Scientist: The target is a GCN5-related N-acetyltransferase from Alicyclobacillus: MYQRETLIAFARVVSDLATFAYLTDMFVLPEYRGHGVGKALIRSIMKHPHLQSLRRFVLVTSDAHGLYEQFGFRPIQDPGKYMEMVTPVASLYEID

The starting minibinder is: MRPPTIKEVIELAKQGKAYLNFYEDEDGNPILVVIPKSPSLQVFAYHIDPESKEYKELEKLRLKQLEQQ

Structure prediction before any mutation:
């Protein structure tokens, strides 16, 4: 029996590798969800040698709080200190 | 970057340009997690056949990475 080598999940970490990281674009292919794949991705990220001495590591999630809490993520202690500017997708295609 | 093929992962790892880890899913199937060295850390996970020559080569490359830590 043979299993193909298949990409099953992806994530992105934006970081200066010194003070801050942002985990984004976390995605597990639907047929592979619920099998521990997301946990494997997070374990690899949390063990990465260049992500060990950060003051702050952030992410945004709508429905996976329990997963990330296993790795020490917690809701923001003071959400009133966080601000964002959101550019609508339609505006991103209106360039010089 | 687009997701690399397993052959491209092997080449990156030979050049010291990819961080590799092996895990298993909850059914015991091997998962290879790959983080290429880049300005933005992209993280790719693959199912991989543990009996393939590619798996065996990647396992050796992972061991080399551990020796250099």
């Amino acid at each position: 029996m043979y299993q193909r080598e298949t990409l099953i999940a992806f994530a992105r970490v934006v970081s200066d590798l010194a003070t801050f990281a942002y985990l984004t674009d976390m995605f597990v292919l639907p047929e592979y969800r619920g099998h521990g794949v997301g946990k494997a991705l997070i374990r690899s990220i949390m063990k990465h040698p260049h992500l060990q001495s950060l003051r702050r590591f952030v992410l945004v999630t709508s429905d996976a709080h329990g997963l990330y809490e296993q790795f020490g993520f917690r809701p923001i202690q003071d959400p009133g200190k966080y601000m964002e500017m959101v550019t609508p997708v339609a505006s991103l295609y209106e360039i010089d | 970057m687009r997701p690399p093929t397993i052959k491209e992962v092997i080449e990156l790892a030979k050049q010291g340009k990819a961080y590799l880890n092996f895990y298993e899913d909850e059914d015991g199937n091997p998962i290879l997690v790959v983080i290429p060295k880049s300005p933005s850390l992209q993280v790719f996970a693959y199912h991989i056949d543990p009996e393939s020559k590619e798996y065996k080569e990647l396992e050796k490359l992972r061991l080399k990475q551990l020796e250099q830590q």

Colleague: All structures and effects here are model predictions, untested by experiment.

Scientist: Binder D25 rests against target H35, and binder Q42 against target F10. What is the predicted effect of D25P/Q42E on binding?

Colleague: Neutral. E42 adds a salt bridge to target R12, but P25 only grazes target H35, and binder E26 loses its backbone hydrogen bond there. Gain and loss may cancel, and the starting design stays.

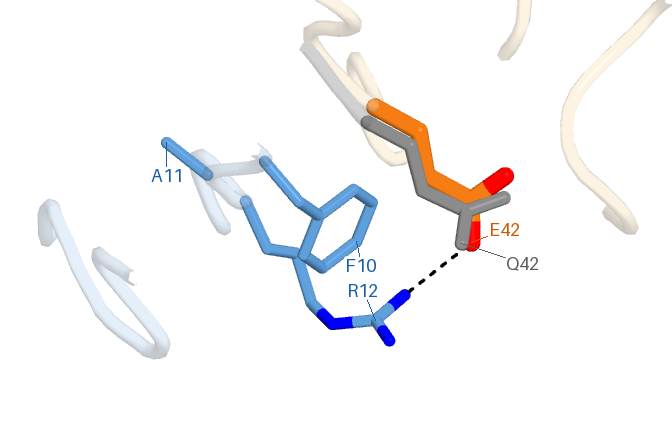
Binder Q42E beside target F10, A11 and R12, with the old side chain gray, the new one orange and target residues blue. Here and below, any dashes link polar atoms that lie close in one sampled model; the text follows the consensus of the predictions, so the two can differ.

Scientist: Binder F44 lies against target L7 and F10. True or false: F44P would cost predicted binding.

Colleague: True, by a large margin, and no reliable complex emerges. Its neighbors, binder V43 and A45, hydrogen-bond to a target strand. Proline probably distorts that pairing, besides removing the aromatic ring.

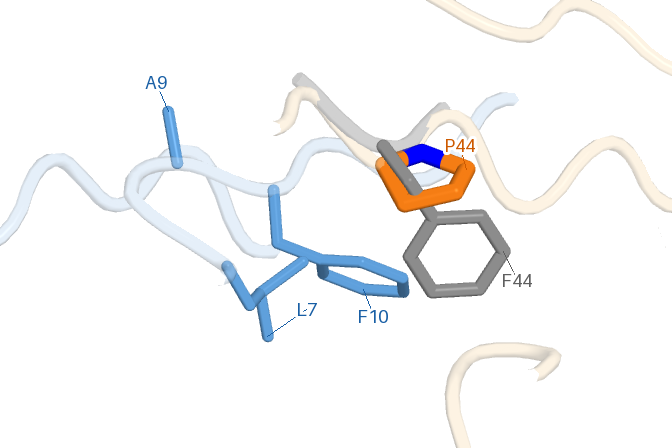
Binder F44P with target L7, A9 and F10.

Scientist: Back to the binder residues touching target H35 and F10. Is D25L/Q42L predicted to bind more tightly than the best design so far?

Colleague: No, about the same, so it is dropped. L25 meets target H35 and V37, and L42 meets target R12. Binder E26 and D27 lose their hydrogen bonds to target H35, perhaps offsetting the added packing.

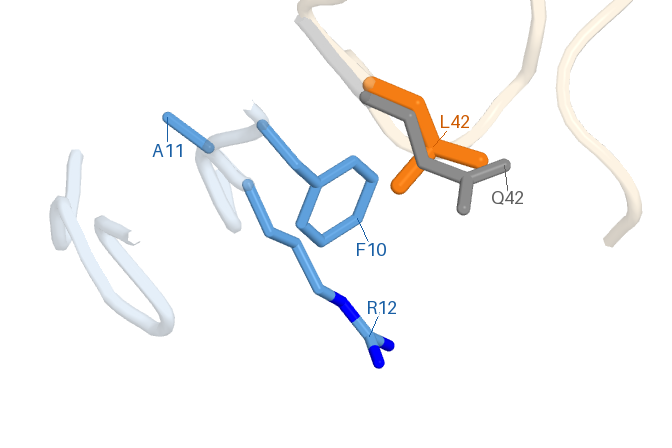
Binder Q42L with target F10, A11 and R12.

Scientist: Binder N21 hydrogen-bonds to target S44, while binder P39 just brushes target S15. Does N21L/P39A compromise recognition?

Colleague: Yes, predicted binding falls, with no dependable pose. Leucine's side chain cannot make that hydrogen bond, and alanine may loosen the loop. Either could be responsible.

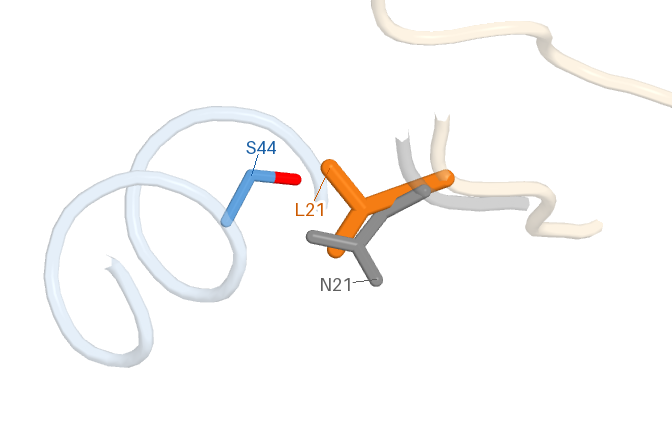
Binder N21L with target S44.

Scientist: Binder E26 touches target H35 and G36, with a backbone hydrogen bond to H35. Binder D49 touches target Y2. True or false: E26Q/D49S strengthens binding.

Colleague: False; predicted binding hardly moves, and neither is kept. Q26 retains the backbone bond and S49 makes one to target R4, while binder D27 loses its bond to target H35. That looks like an even trade.

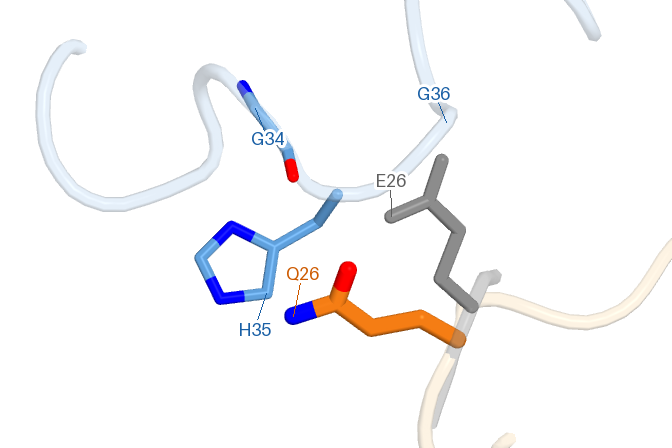
Binder E26Q with target G34, H35 and G36.

Scientist: Binder L41 pairs its backbone with target V13 and nestles among target V13, L17 and L51. Binder I48 touches target E5. What does L41Y/I48K do to predicted binding?

Colleague: It weakens it, leaving the placement uncertain. Tyrosine may be too bulky or polar for that hydrophobic patch, though the lysine could also contribute.

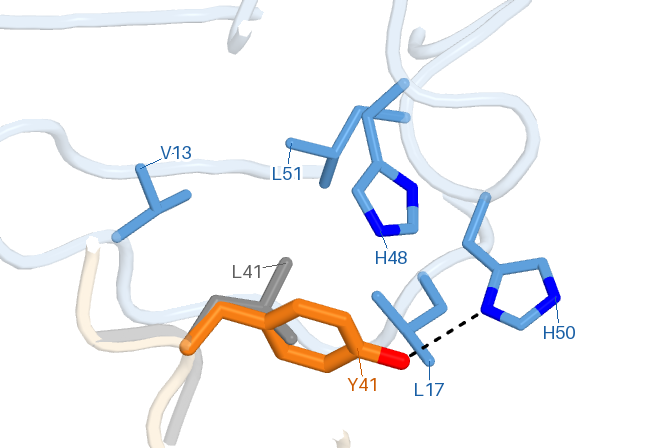
Binder L41Y with target V13, L17, H48, H50 and L51.

Scientist: Binder E26 bonds to the backbone of target H35, and binder F44 covers target L7 and F10. True or false: E26P/F44L would cost binding.

Colleague: True; predicted binding drops, and the model finds no convincing arrangement. Proline has no backbone NH to donate, and leucine offers less surface than phenylalanine. Their effects can't be separated.

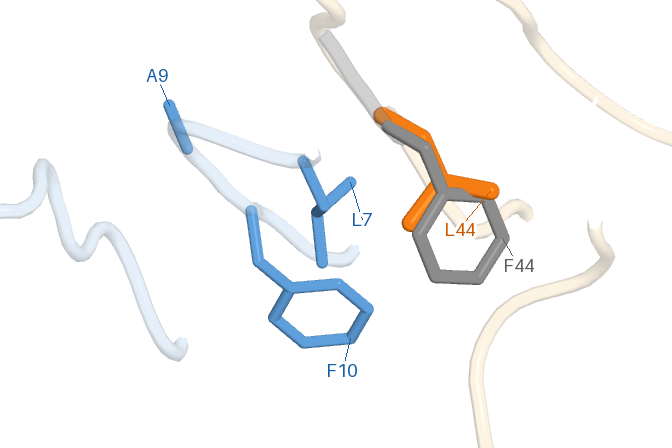
Binder F44L with target L7, A9 and F10.

Scientist: Binder E54 sits near target E5, both negatively charged. Does E54Y bind more tightly than the best design so far?

Colleague: No, predicted binding is essentially unchanged. Tyrosine removes the like-charge pairing and leans on target E5, so that repulsion probably costs little. E54 stays.

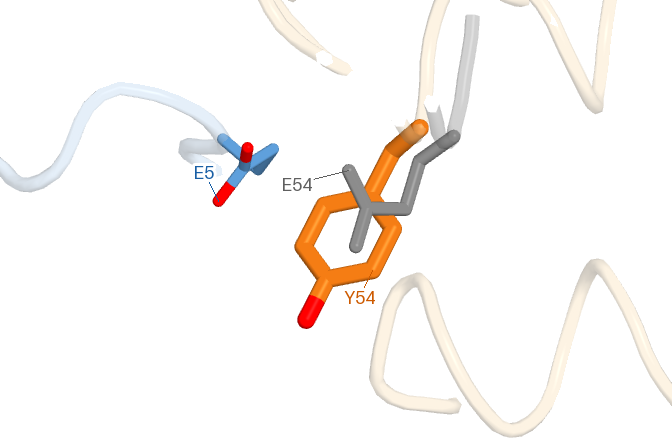
Binder E54Y with target E5.

Scientist: Binder D49 contacts target Y2. Does D49Q compromise recognition?

Colleague: No, it is predicted to be unaffected. Q49 touches target Q3 and R4 instead, suggesting that contacts near this end of the target are interchangeable. The starting design remains the best so far.

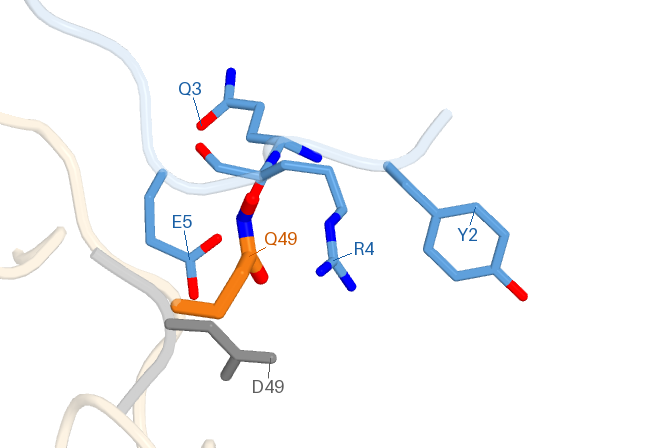
Binder D49Q with target Y2, Q3, R4 and E5.

Scientist: Binder Y23 lies over target A40, R43 and S44, hydrogen-bonding to the S44 backbone. Binder A45 pairs with the backbone of target I8 and A9 and touches target A9 and L41. True or false: Y23F/A45S strengthens binding.

Colleague: False; predicted binding weakens, without a trustworthy pose. Phenylalanine lacks the hydrogen-bonding hydroxyl, while serine brings one into a hydrophobic spot. Both are plausible causes.

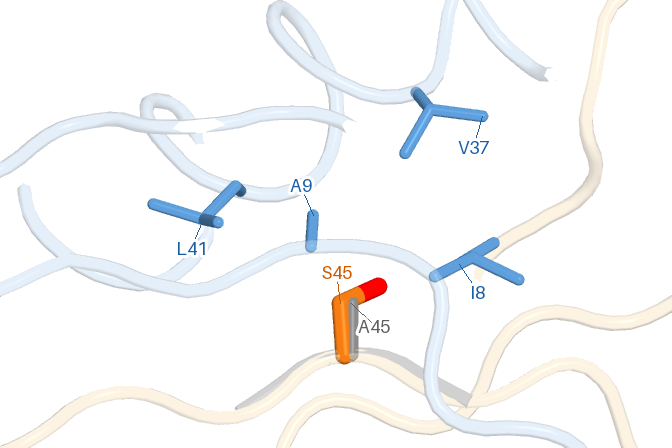
Binder A45S with target I8, A9, V37 and L41.

Scientist: Binder E26 sits against target H35 and G36, and binder S40 grazes target R12 and V13. The predicted effect of E26D/S40T?

Colleague: Positive. D26 keeps the backbone bond to target H35 and adds a hydrogen bond to the backbone of target G36. T40 settles against target R12. The shorter acid and the extra methyl may both help, and this becomes the best design so far.

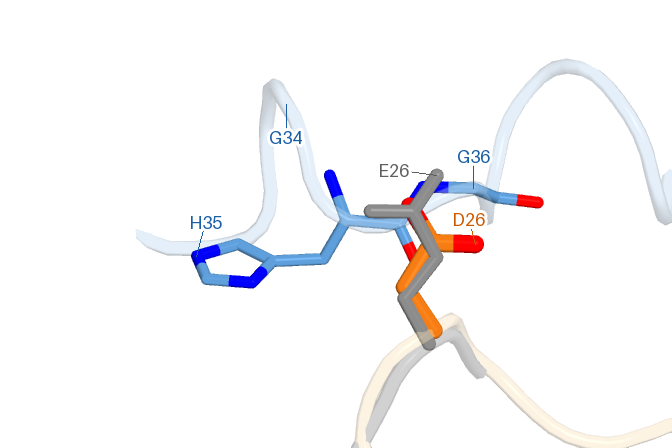
Binder E26D with target G34, H35 and G36.

Scientist: On that design, take binder Y23, which covers target A40, R43 and S44. True or false: Y23D would cost binding.

Colleague: False; predicted binding gains greatly, and D23 is carried forward. It still touches target A40 and forms a salt bridge with target R43, while binder N21 now also packs against target S44. The charge pair probably outweighs the lost ring, even though binder Q42 and F44 lose contact with target F10.

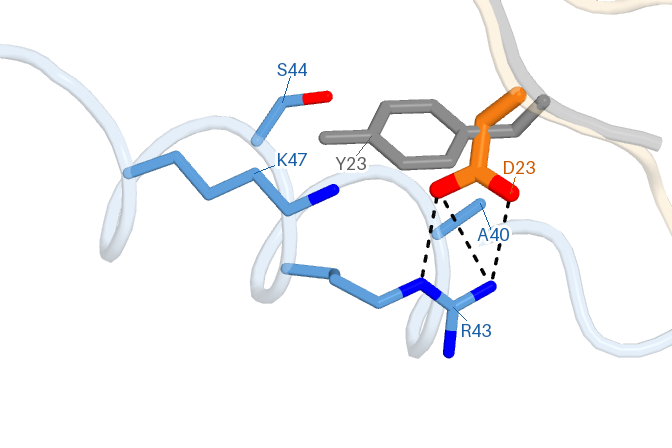
Binder Y23D with target A40, R43, S44 and K47.

Scientist: Binder N21 hydrogen-bonds to target S44, and binder T40 touches target R12. Does N21D/T40I bind more tightly than the best design so far?

Colleague: No, predicted binding is weaker. Both keep their contacts, and D21 even adds a salt bridge to target K47. Binder R62 now lies near that lysine and may repel it, but the contacts don't clearly explain the decline.

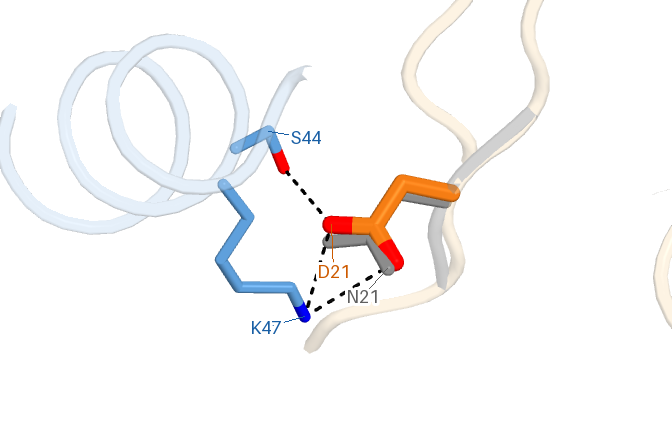
Binder N21D with target S44 and K47.

Scientist: Binder D25 now only skims target H35 and V37. Binder H47 pairs with the backbone of target T6 and touches target I8 and Y32. Does D25E/H47Y compromise recognition?

Colleague: No, predicted binding holds level. Y47 reproduces the histidine's contacts, so either ring seems to fit. E25 sits closer against target H35 and V37, and binder E24's backbone bonds to target R43, without evident benefit. Neither mutation is kept.

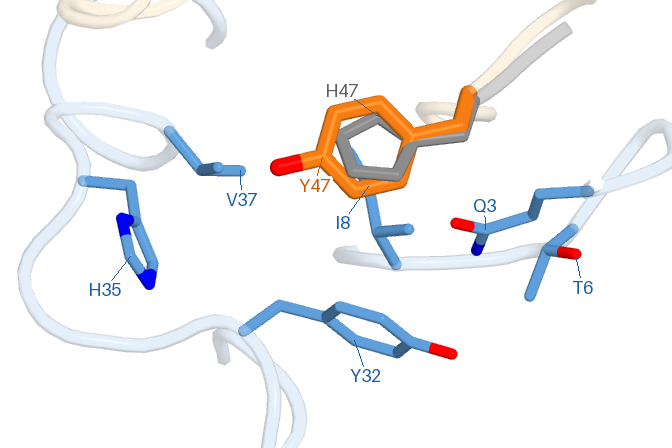
Binder H47Y with target T6, I8 and Y32 among the surrounding residues.

Scientist: Binder D23 touches target A40 and forms a salt bridge with target R43. True or false: D23L strengthens binding.

Colleague: False; predicted binding is far weaker, so D23 stays. Leucine touches both residues but cannot pair charges, and binder N21 stops packing against target S44. As with tyrosine, bulk appears a poor substitute for a negative charge here.

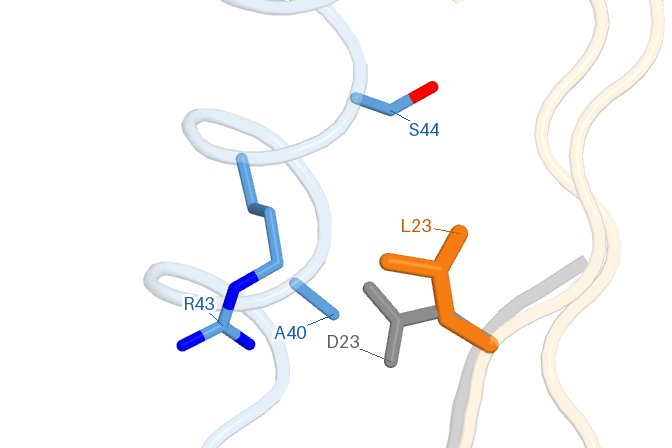
Binder D23L with target A40, R43 and S44.

Scientist: Neither binder P36, in a strand, nor binder E67, in a helix, touches the target consistently. What is the predicted effect of P36A/E67A?

Colleague: Positive, and both are kept. Neither alanine makes a steady contact, but binder I35 gains target I45, binder K37 gains target L17, and binder T40 gains target V14. Binder V33 loses target L41. Removing proline may let the strand settle, though E67A could contribute too.

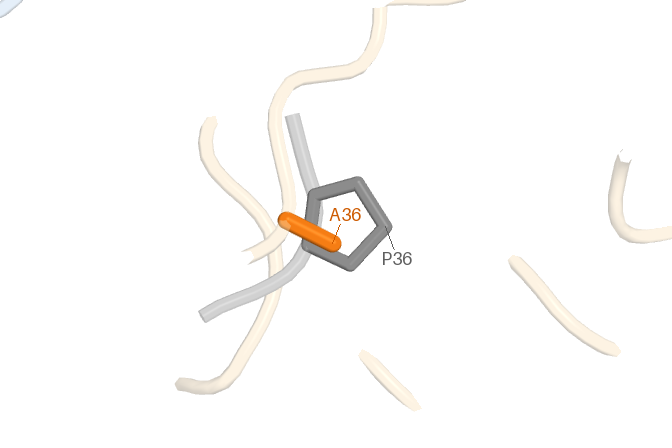
Binder P36A, with no target residue near enough to show.

Scientist: Which design is best overall?

Colleague: This last one, carrying Y23D/E26D/P36A/S40T/E67A. It is predicted to bind far better than the start, with a confidently modelled interface: MRPPTIKEVIELAKQGKAYLNFDEDDDGNPILVVIAKSPTLQVFAYHIDPESKEYKELEKLRLKQLAQQ

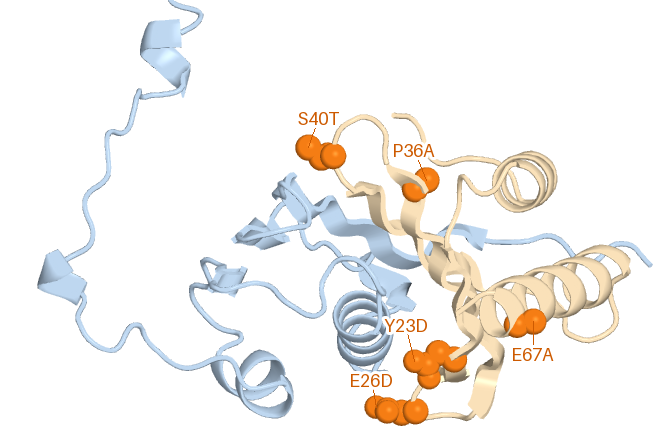
The final complex, with the target pale blue, the binder pale orange and the changed side chains as orange spheres.

Scientist: So what does this target want from a binder?

Colleague: The predictions favor a strand, binder residues 41 to 47, whose backbone pairs with the target between T6 and V13. It carries leucine at 41 for target V13, L17 and L51, valine at 43 for target A11 and I45, phenylalanine at 44 for target L7 and F10, alanine at 45, and a ring at 47.

Against the target helix, the clearest preference is aspartate at binder 23, facing target R43, with asparagine at 21 bonding to target S44. Aspartate at binder 26, by target H35 and G36, threonine at 40 and alanines at 36 and 67 are favored too, though only as pairs. Binder positions 25, 42, 49 and 54 seem tolerant.

The predictions argue against proline in the pairing strand and leucine at 23. Less certainly, they disfavor replacing binder N21, enlarging binder L41 or making binder A45 polar. An extra salt bridge alone does not ensure better predicted binding.